# Mutating a minibinder against a bacterial ester cyclase

The target was a bacterial ester cyclase, or possibly one domain of it: MGDVMDTSKAVIQRFNREVIENGDMAAFAELVAPDFVNHSAPPGVSPGPDGFAGFFTGMLHPALSDIRVHIHEQIEENGKVVTRKTIEATHTGAFFGQPASGKRIAIHAMDIVVVRDGKYAEHWSCADLYGALAQIRAA

The starting design was an 84-residue minibinder: MDLYEIEVFDDDGRLLATLVVDLERNRIVEERVARGLRIEYVTVFRMRDGDRERYIVMLQLVDDDGPLRFNANAIDEGVRVRRL

Folding the sequences together gives this model.
């Protein structure tokens, strides 16, 4: 039996597959700590688990379908993991003021996650919205 | 005290931002940004990756005239780091 322990990288890979790609909010509840803090929460959005869940259920999944996450690189130090990734999706709902285009888009993103006791404890993120919007707007 | 100057560039070589950072405390001491832009979000980390140190810059810029946003996420590329 190889290493079957959930490493910090494995927890994050599972989150990207089960929550981001598949919209599984039961997996969200399993993988996100109740005292989780999103340091990148927008103004007026709770930095806790409910605000983070609301991003997926209220914005991402209503706007994007057939989501595929391509993880390019992960760097880990003491439970803190940087992930450089591309979120590939079909633009099927309203997305940052743009009505559905039907286009396949790629969103380049980076996040940093502190995993504690097998769960997301802290999160920072930044996504290339201008690149995504340029793809939507292209002739 | 170990301060680092971090310069962040776009793909065309335009300087987007200069940050002065205390990497031991993960604290940005000074921010300067290209004309017509402002920083909406920035964070900088130094992390060890095996026997290498990596510099992670996550930078969201906005245009002064509206909700136009630039993303300058970088791990080493597009980043020039100099110890002060």

The site lay mostly on the target's strands. It combined hydrophobic residues (Ile75, Val82, Met110, Ile112, Trp124, Cys126 and Ala127) with charged ones (Glu73, Glu76, Glu77, Lys80 and Arg84). Ser40 and Asp128 sat in loops, and Leu129 and Tyr130 in a helix.

All structures and binding effects here came from computation, not from laboratory measurement. Each mutant was built on and compared with the best design so far, called the template. Mutated positions always belong to the binder.

## Tyrosine 41 to glutamate, methionine 47 to aspartate, arginine 69 to serine

As a result of Glu41, Asp47 and Ser69, much predicted affinity was lost. On binder strand 4, Tyr41 had hydrogen-bonded to target Ser40, and Met47 had lain against target Ile75, Glu76, Glu77, Lys80 and Val82. Arg69 only grazed target Tyr130. The mutant had no reliable placement, but a short acid beside glutamates could plausibly have cost packing and added repulsion.

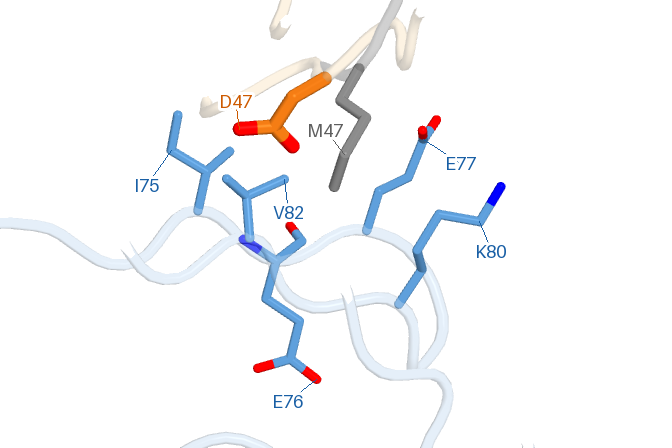
Methionine 47 to aspartate, overlaid on the template's pose near target Ile75, Glu76 and Glu77, with the old side chain gray, the new one orange and target residues blue. In every panel, a dashed line is a polar contact in that particular model; the description keeps to bonds found in a majority of the models.

## Asparagine 26 to aspartate, methionine 47 to phenylalanine

Let's talk about Asp26 and Phe47. They badly hurt predicted binding, leaving no dependable pose. Asn26, on strand 3, had made no lasting target contact, which put more suspicion on position 47. A rigid ring may not follow the surface between target Ile75 and Lys80 as flexible methionine did.

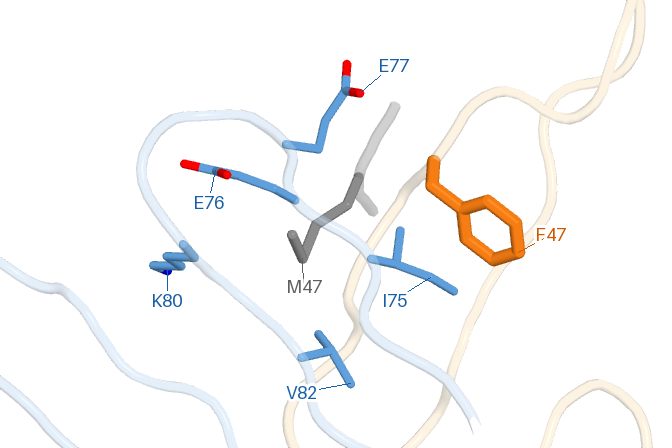
Methionine 47 to phenylalanine, near target Ile75, Lys80 and Val82.

## Phenylalanine 45 to tyrosine, aspartate 49 to glutamate

When it came to Tyr45 and Glu49, modelled binding got much worse. On strand 4, Phe45 had rested on target Lys80, Ile112 and Trp124, and Asp49 on target Ile75. Though both swaps were conservative, the complex became uncertain. The added hydroxyl may have been awkward in a greasy spot, or the longer acid may have fitted poorly.

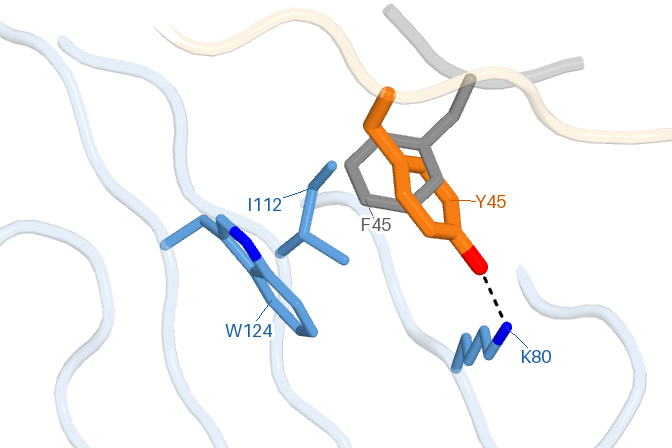
Phenylalanine 45 to tyrosine, near target Lys80, Ile112 and Trp124.

## Arginine 46 to tyrosine, glutamine 60 to methionine, alanine 74 to valine

Computed binding with Tyr46, Met60 and Val74 worsened sharply, and no convincing arrangement emerged. The original residues, on strands 4, 5 and 6, had only brushed the target: Arg46 at Glu77, Gln60 at Cys126 and Ala127, and Ala74 at Met110. Such light contacts did not explain the loss.

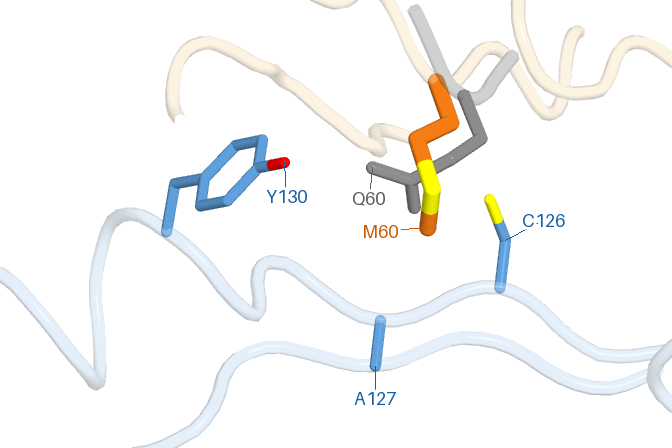
Glutamine 60 to methionine, near target Cys126, Ala127 and Tyr130.

## Tyrosine 41 to serine, methionine 47 to leucine, arginine 69 to valine

A quick pass on Ser41, Leu47 and Val69: they seemed to hurt predicted binding severely. Serine kept a hydroxyl but lacked the reach tyrosine had used to meet target Ser40. Leucine stayed hydrophobic but was shorter than methionine, while position 69 had little contact to lose. With no trustworthy pose, the blame could not be divided.

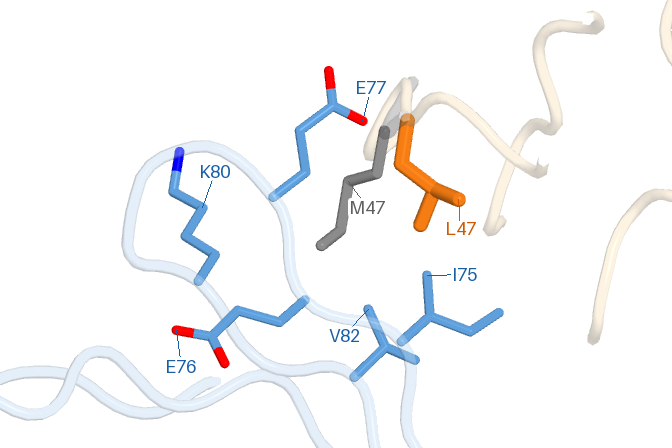
Methionine 47 to leucine, near target Ile75, Lys80 and Val82.

## Methionine 58 to arginine, asparagine 73 to glutamate

As a result of Arg58 and Glu73 in the binder, expected affinity fell steeply, with no clear docking position. Met58, on strand 5, had covered target Met110, Ile112, Trp124, Ser125 and Cys126. Asn73, on strand 6, had touched target Met110 and hydrogen-bonded to the backbone of Cys126. Burying charges on this largely nonpolar patch was probably costly.

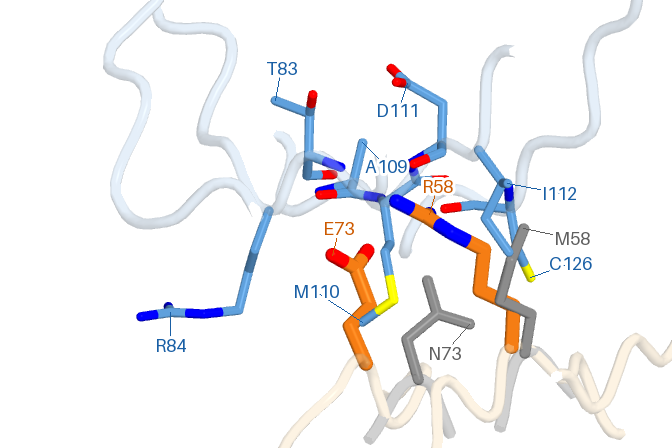
Methionine 58 to arginine and asparagine 73 to glutamate, overlaid on the template's pose near target Met110, Ile112 and Cys126.

## Arginine 54 to tyrosine, proline 67 to lysine, asparagine 73 to lysine

Next, consider Tyr54, Lys67 and Lys73. They did great harm to predicted binding, and the pose became unreliable. Arg54, on strand 5, had formed a salt bridge with target Glu73, which tyrosine cannot do. Lysine was probably a poor substitute for Asn73's compact amide against the target backbone. Pro67, in a loop, had no consistent contact.

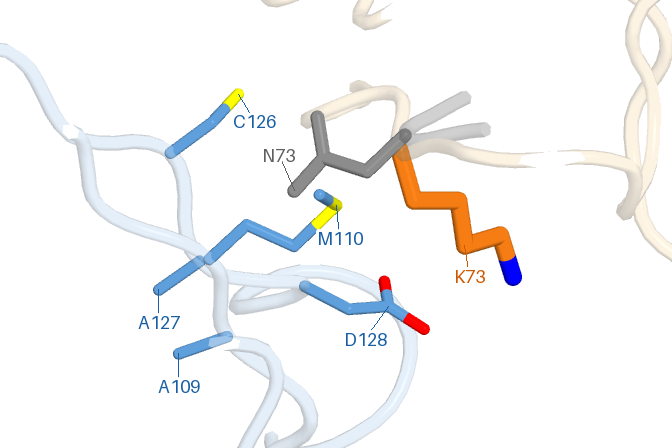
Asparagine 73 to lysine, near target Met110, Cys126 and Ala127.

## Arginine 48 to glutamine, aspartate 49 to glycine, arginine 54 to lysine

When it came to Gln48, Gly49 and Lys54, modelled binding got far worse. Arg48 had skimmed target Ile75 through Glu77, while Asp49 and Arg54 both leaned on target Ile75. No credible complex formed. Glycine may have loosened strand 4, and lysine, despite its charge, may not have reproduced arginine's pairing with target Glu73.

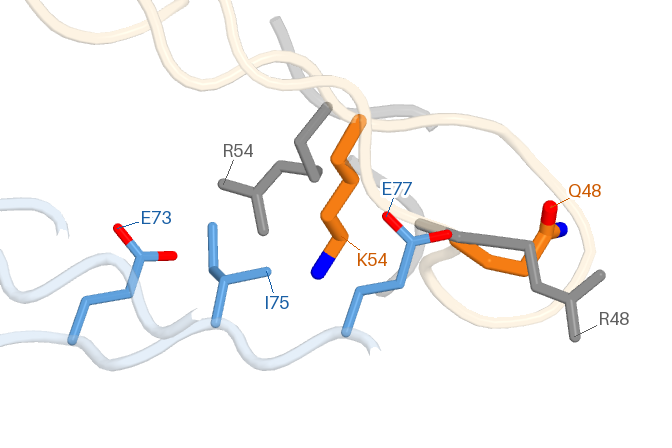
Arginine 48 to glutamine and arginine 54 to lysine, overlaid on the template's pose near target Glu73, Ile75 and Glu77.

## Tyrosine 41 to serine, aspartate 49 to isoleucine

Predicted binding with Ser41 and Ile49 worsened greatly, leaving the binder's position unresolved. Isoleucine might seem a natural partner for target Ile75, which Asp49 had touched. Any benefit may have been outweighed by losing the ring that reached target Ser40, though neither mutation was tested alone.

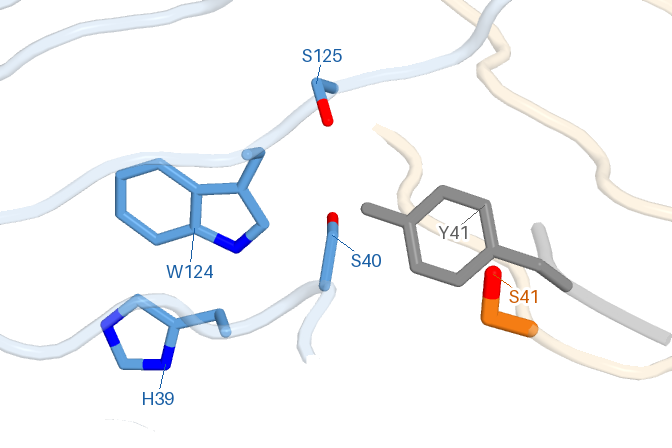
Tyrosine 41 to serine, near target His39, Ser40 and Trp124.

## Valine 42 to alanine, glutamine 60 to asparagine, arginine 69 to valine

A quick pass on Ala42, Asn60 and Val69: they seemed to help predicted binding, and this mutant became the template. Where Gln60 had merely grazed the target, the shorter Asn60 hydrogen-bonded to the backbone of target Ala127, while binder Asn71 gave up its own bond to that backbone. Position 42 still had no stable contact, and position 69 still just brushed target Tyr130.

Elsewhere, binder Arg48 gained packing and a backbone hydrogen bond with target Glu77, and binder Ile75 reached target Glu73. Asn60's bond was an appealing explanation, but the credit belonged to the set.

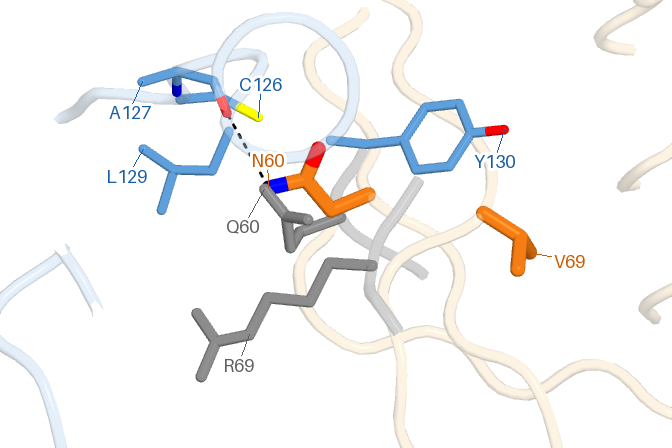
Glutamine 60 to asparagine and arginine 69 to valine, near target Cys126, Ala127 and Tyr130.

## Methionine 47 to leucine, aspartate 49 to tyrosine, methionine 58 to glutamate

As a result of Leu47, Tyr49 and Glu58, predicted affinity dropped heavily, and no firm pose remained. Both broadly contacting methionines were gone, and a large ring replaced Asp49 beside target Ile75. Like arginine earlier, glutamate at 58 put a charge where methionine had met target Met110, Ile112 and Trp124, a likely liability.

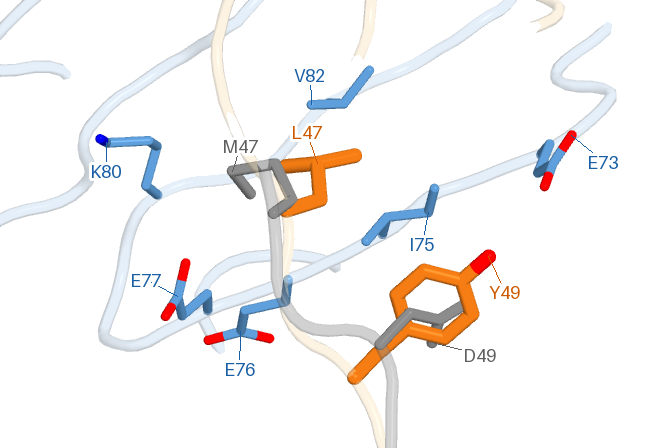
Methionine 47 to leucine and aspartate 49 to tyrosine, overlaid on the template's pose near target Ile75, Glu77 and Val82.

## Phenylalanine 45 to isoleucine, arginine 54 to valine

Let's talk about Ile45 and Val54. They hurt modelled binding. Ile45 kept target Ile112 but lost Lys80 and Trp124, which the ring had spanned. Val54 lost the salt bridge to target Glu73 and hardly reached target Ile75. Binder Arg48 also stopped packing against target Glu77. Both replacements appeared too short to do their predecessors' work.

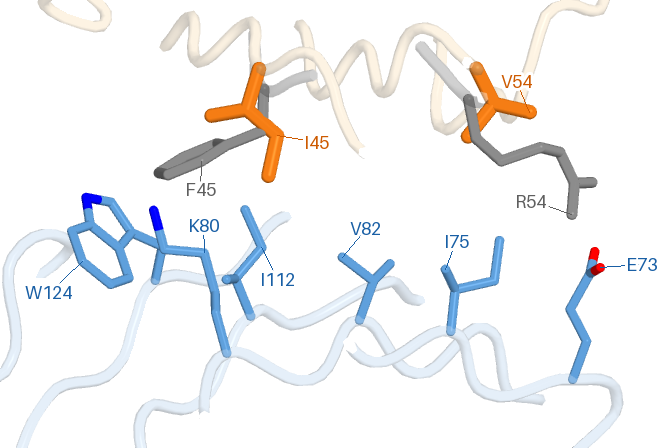
Phenylalanine 45 to isoleucine and arginine 54 to valine, near target Glu73, Ile75, Ile112 and Trp124.

## Methionine 58 to leucine, phenylalanine 70 to proline

When it came to Leu58 and Pro70, computed binding got worse. Leucine retained all of methionine's partners, and Pro70 settled against target Asp128 and Tyr130, where the template's Phe70 had only skimmed Tyr130. However, binder Asn60 traded its bond to target Ala127 for packing on Cys126, and binder Asn71 left target Asp128. Proline may have distorted strand 6, displacing these polar contacts.

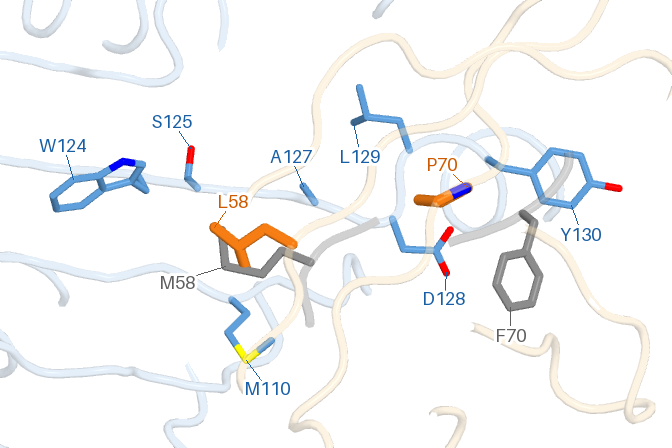
Methionine 58 to leucine and phenylalanine 70 to proline, near target Met110, Trp124, Asp128 and Tyr130.

## Asparagine 26 to aspartate, leucine 59 to valine, leucine 68 to alanine

Predicted binding with Asp26, Val59 and Ala68 worsened markedly. Leu68, in a loop, had nestled against target Leu129 and Tyr130, whereas alanine only grazed Tyr130. Position 26 lost a faint touch on target Lys80, and position 59 kept one on target Cys126.

Binder Tyr41 also left target Cys126, and binder Arg48 lost its hold on target Glu77. Leu68 may have anchored one edge of the interface, although Asp26 had now appeared in two much weaker predictions and could not be cleared.

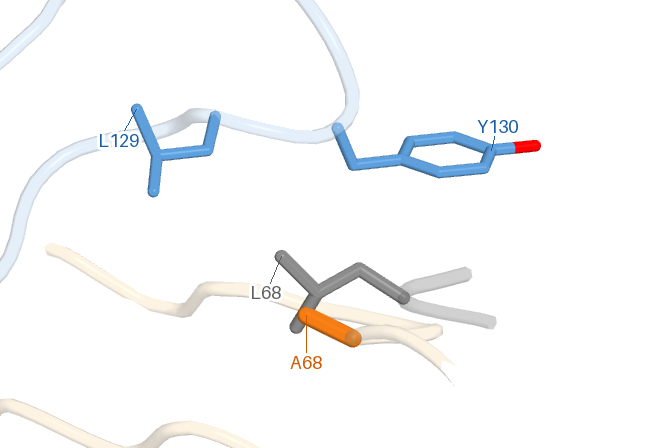
Leucine 68 to alanine, near target Leu129 and Tyr130.

## Arginine 54 to isoleucine, asparagine 73 to phenylalanine, isoleucine 75 to arginine

A quick pass on binder Ile54, Phe73 and Arg75: they seemed to hurt predicted binding badly. The salt bridge to target Glu73 moved from position 54 to Arg75, which gave up packing on target Ile75 and Met110. Phe73 spread over target Glu73, Val82, Arg84 and Met110 but lost the bond to the Cys126 backbone.

Binder Asn60's bond to target Ala127 vanished too. New packing from binder Ile56, Met58 and Asn71 did not compensate, suggesting that well-placed hydrogen bonds mattered more here than added contact.

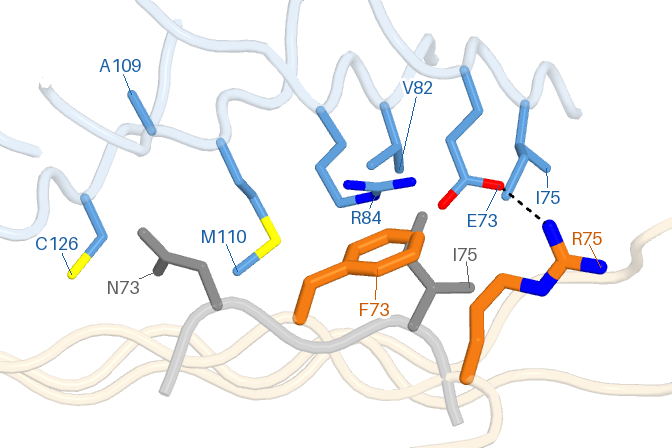
Asparagine 73 to phenylalanine and isoleucine 75 to arginine, near target Glu73, Arg84, Met110 and Cys126.

## Tyrosine 41 to arginine, methionine 47 to leucine, asparagine 71 to threonine

As a result of Arg41, Leu47 and Thr71, predicted affinity was lost. Arg41 still touched target Ser40, but without tyrosine's hydrogen bond or its contact with target Cys126. Leu47 kept methionine's partners except target Lys80, so leucine could evidently occupy this spot, if less fully. Thr71 preserved packing on target Asp128, while binder Asn60 lost its bond to target Ala127.

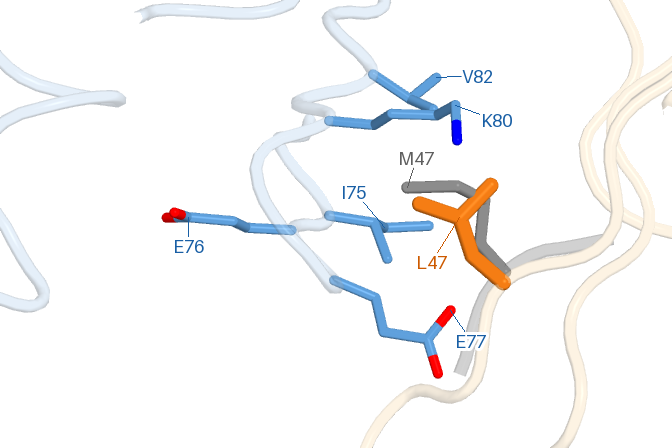
Methionine 47 to leucine, near target Ile75, Glu77, Lys80 and Val82.

## Methionine 47 to tyrosine, methionine 58 to phenylalanine, leucine 68 to methionine

Now consider Tyr47, Phe58 and Met68. They seriously damaged modelled binding, and no dependable complex appeared. Rigid rings replaced the flexible chains over target Val82 and Trp124, and may have held the two surfaces apart. Met68 also altered the residue that had fitted against target Leu129 and Tyr130.

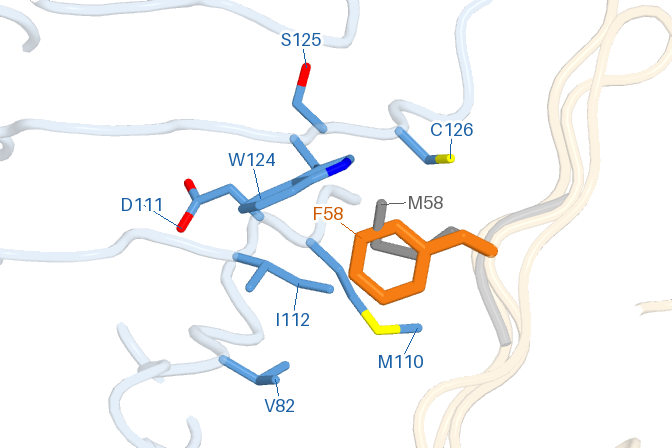
Methionine 58 to phenylalanine, near target Met110, Ile112, Trp124 and Cys126.

## Leucine 16 to valine, alanine 74 to serine

When it came to Val16 and Ser74, predicted binding got better, and both were carried forward. Position 16, on strand 2, had no steady contact before or after, and Ser74 brushed target Met110 just as alanine had. The contacts did not explain the gain; a subtle effect on the binder's own fold was one possibility.

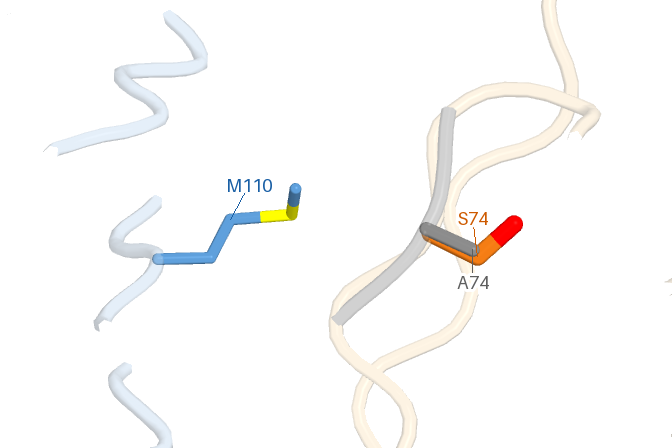
Alanine 74 to serine, near target Met110.

## The final design and what the target wants

That last mutant was the best overall, combining Val16, Ala42, Asn60, Val69 and Ser74. Its predicted binding was far better than the starting design's, and its interface was modelled with confidence.

The final sequence was: MDLYEIEVFDDDGRLVATLVVDLERNRIVEERVARGLRIEYATVFRMRDGDRERYIVMLNLVDDDGPLVFNANSIDEGVRVRRL

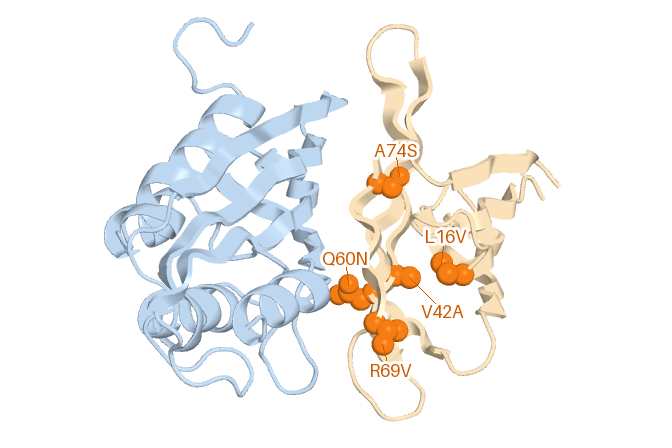
The whole final complex, with the target pale blue, the binder pale orange and side chains that differ from the start as orange spheres.

Since mutations always came in groups, the preferences at single positions are inferences. The predictions favor a hydrophobic center, with flexible methionines at binder position 47, over target Ile75 through Val82, and at 58, over target Met110, Ile112 and Trp124. They also favor phenylalanine at 45 against target Trp124, isoleucine at 75 against target Ile75 and Met110, and leucine at 68 against target Leu129 and Tyr130.

Around that center, they favor polar groups of the right length. Binder Tyr41 reached target Ser40, Arg54 paired with target Glu73, and Arg48 and Asp49 sat against target Glu77 and Ile75, respectively. The short amides of binder Asn60 and Asn73 bonded to the target backbone at Ala127 and Cys126.

The predictions argue against charges or rings at binder positions 47, 58 and 73, shorter side chains at 41, 45, 54 and 68, and probably proline at 70. Both improvements came from changing residues with little or no target contact while leaving the main contact residues in place, though such changes did not guarantee a gain.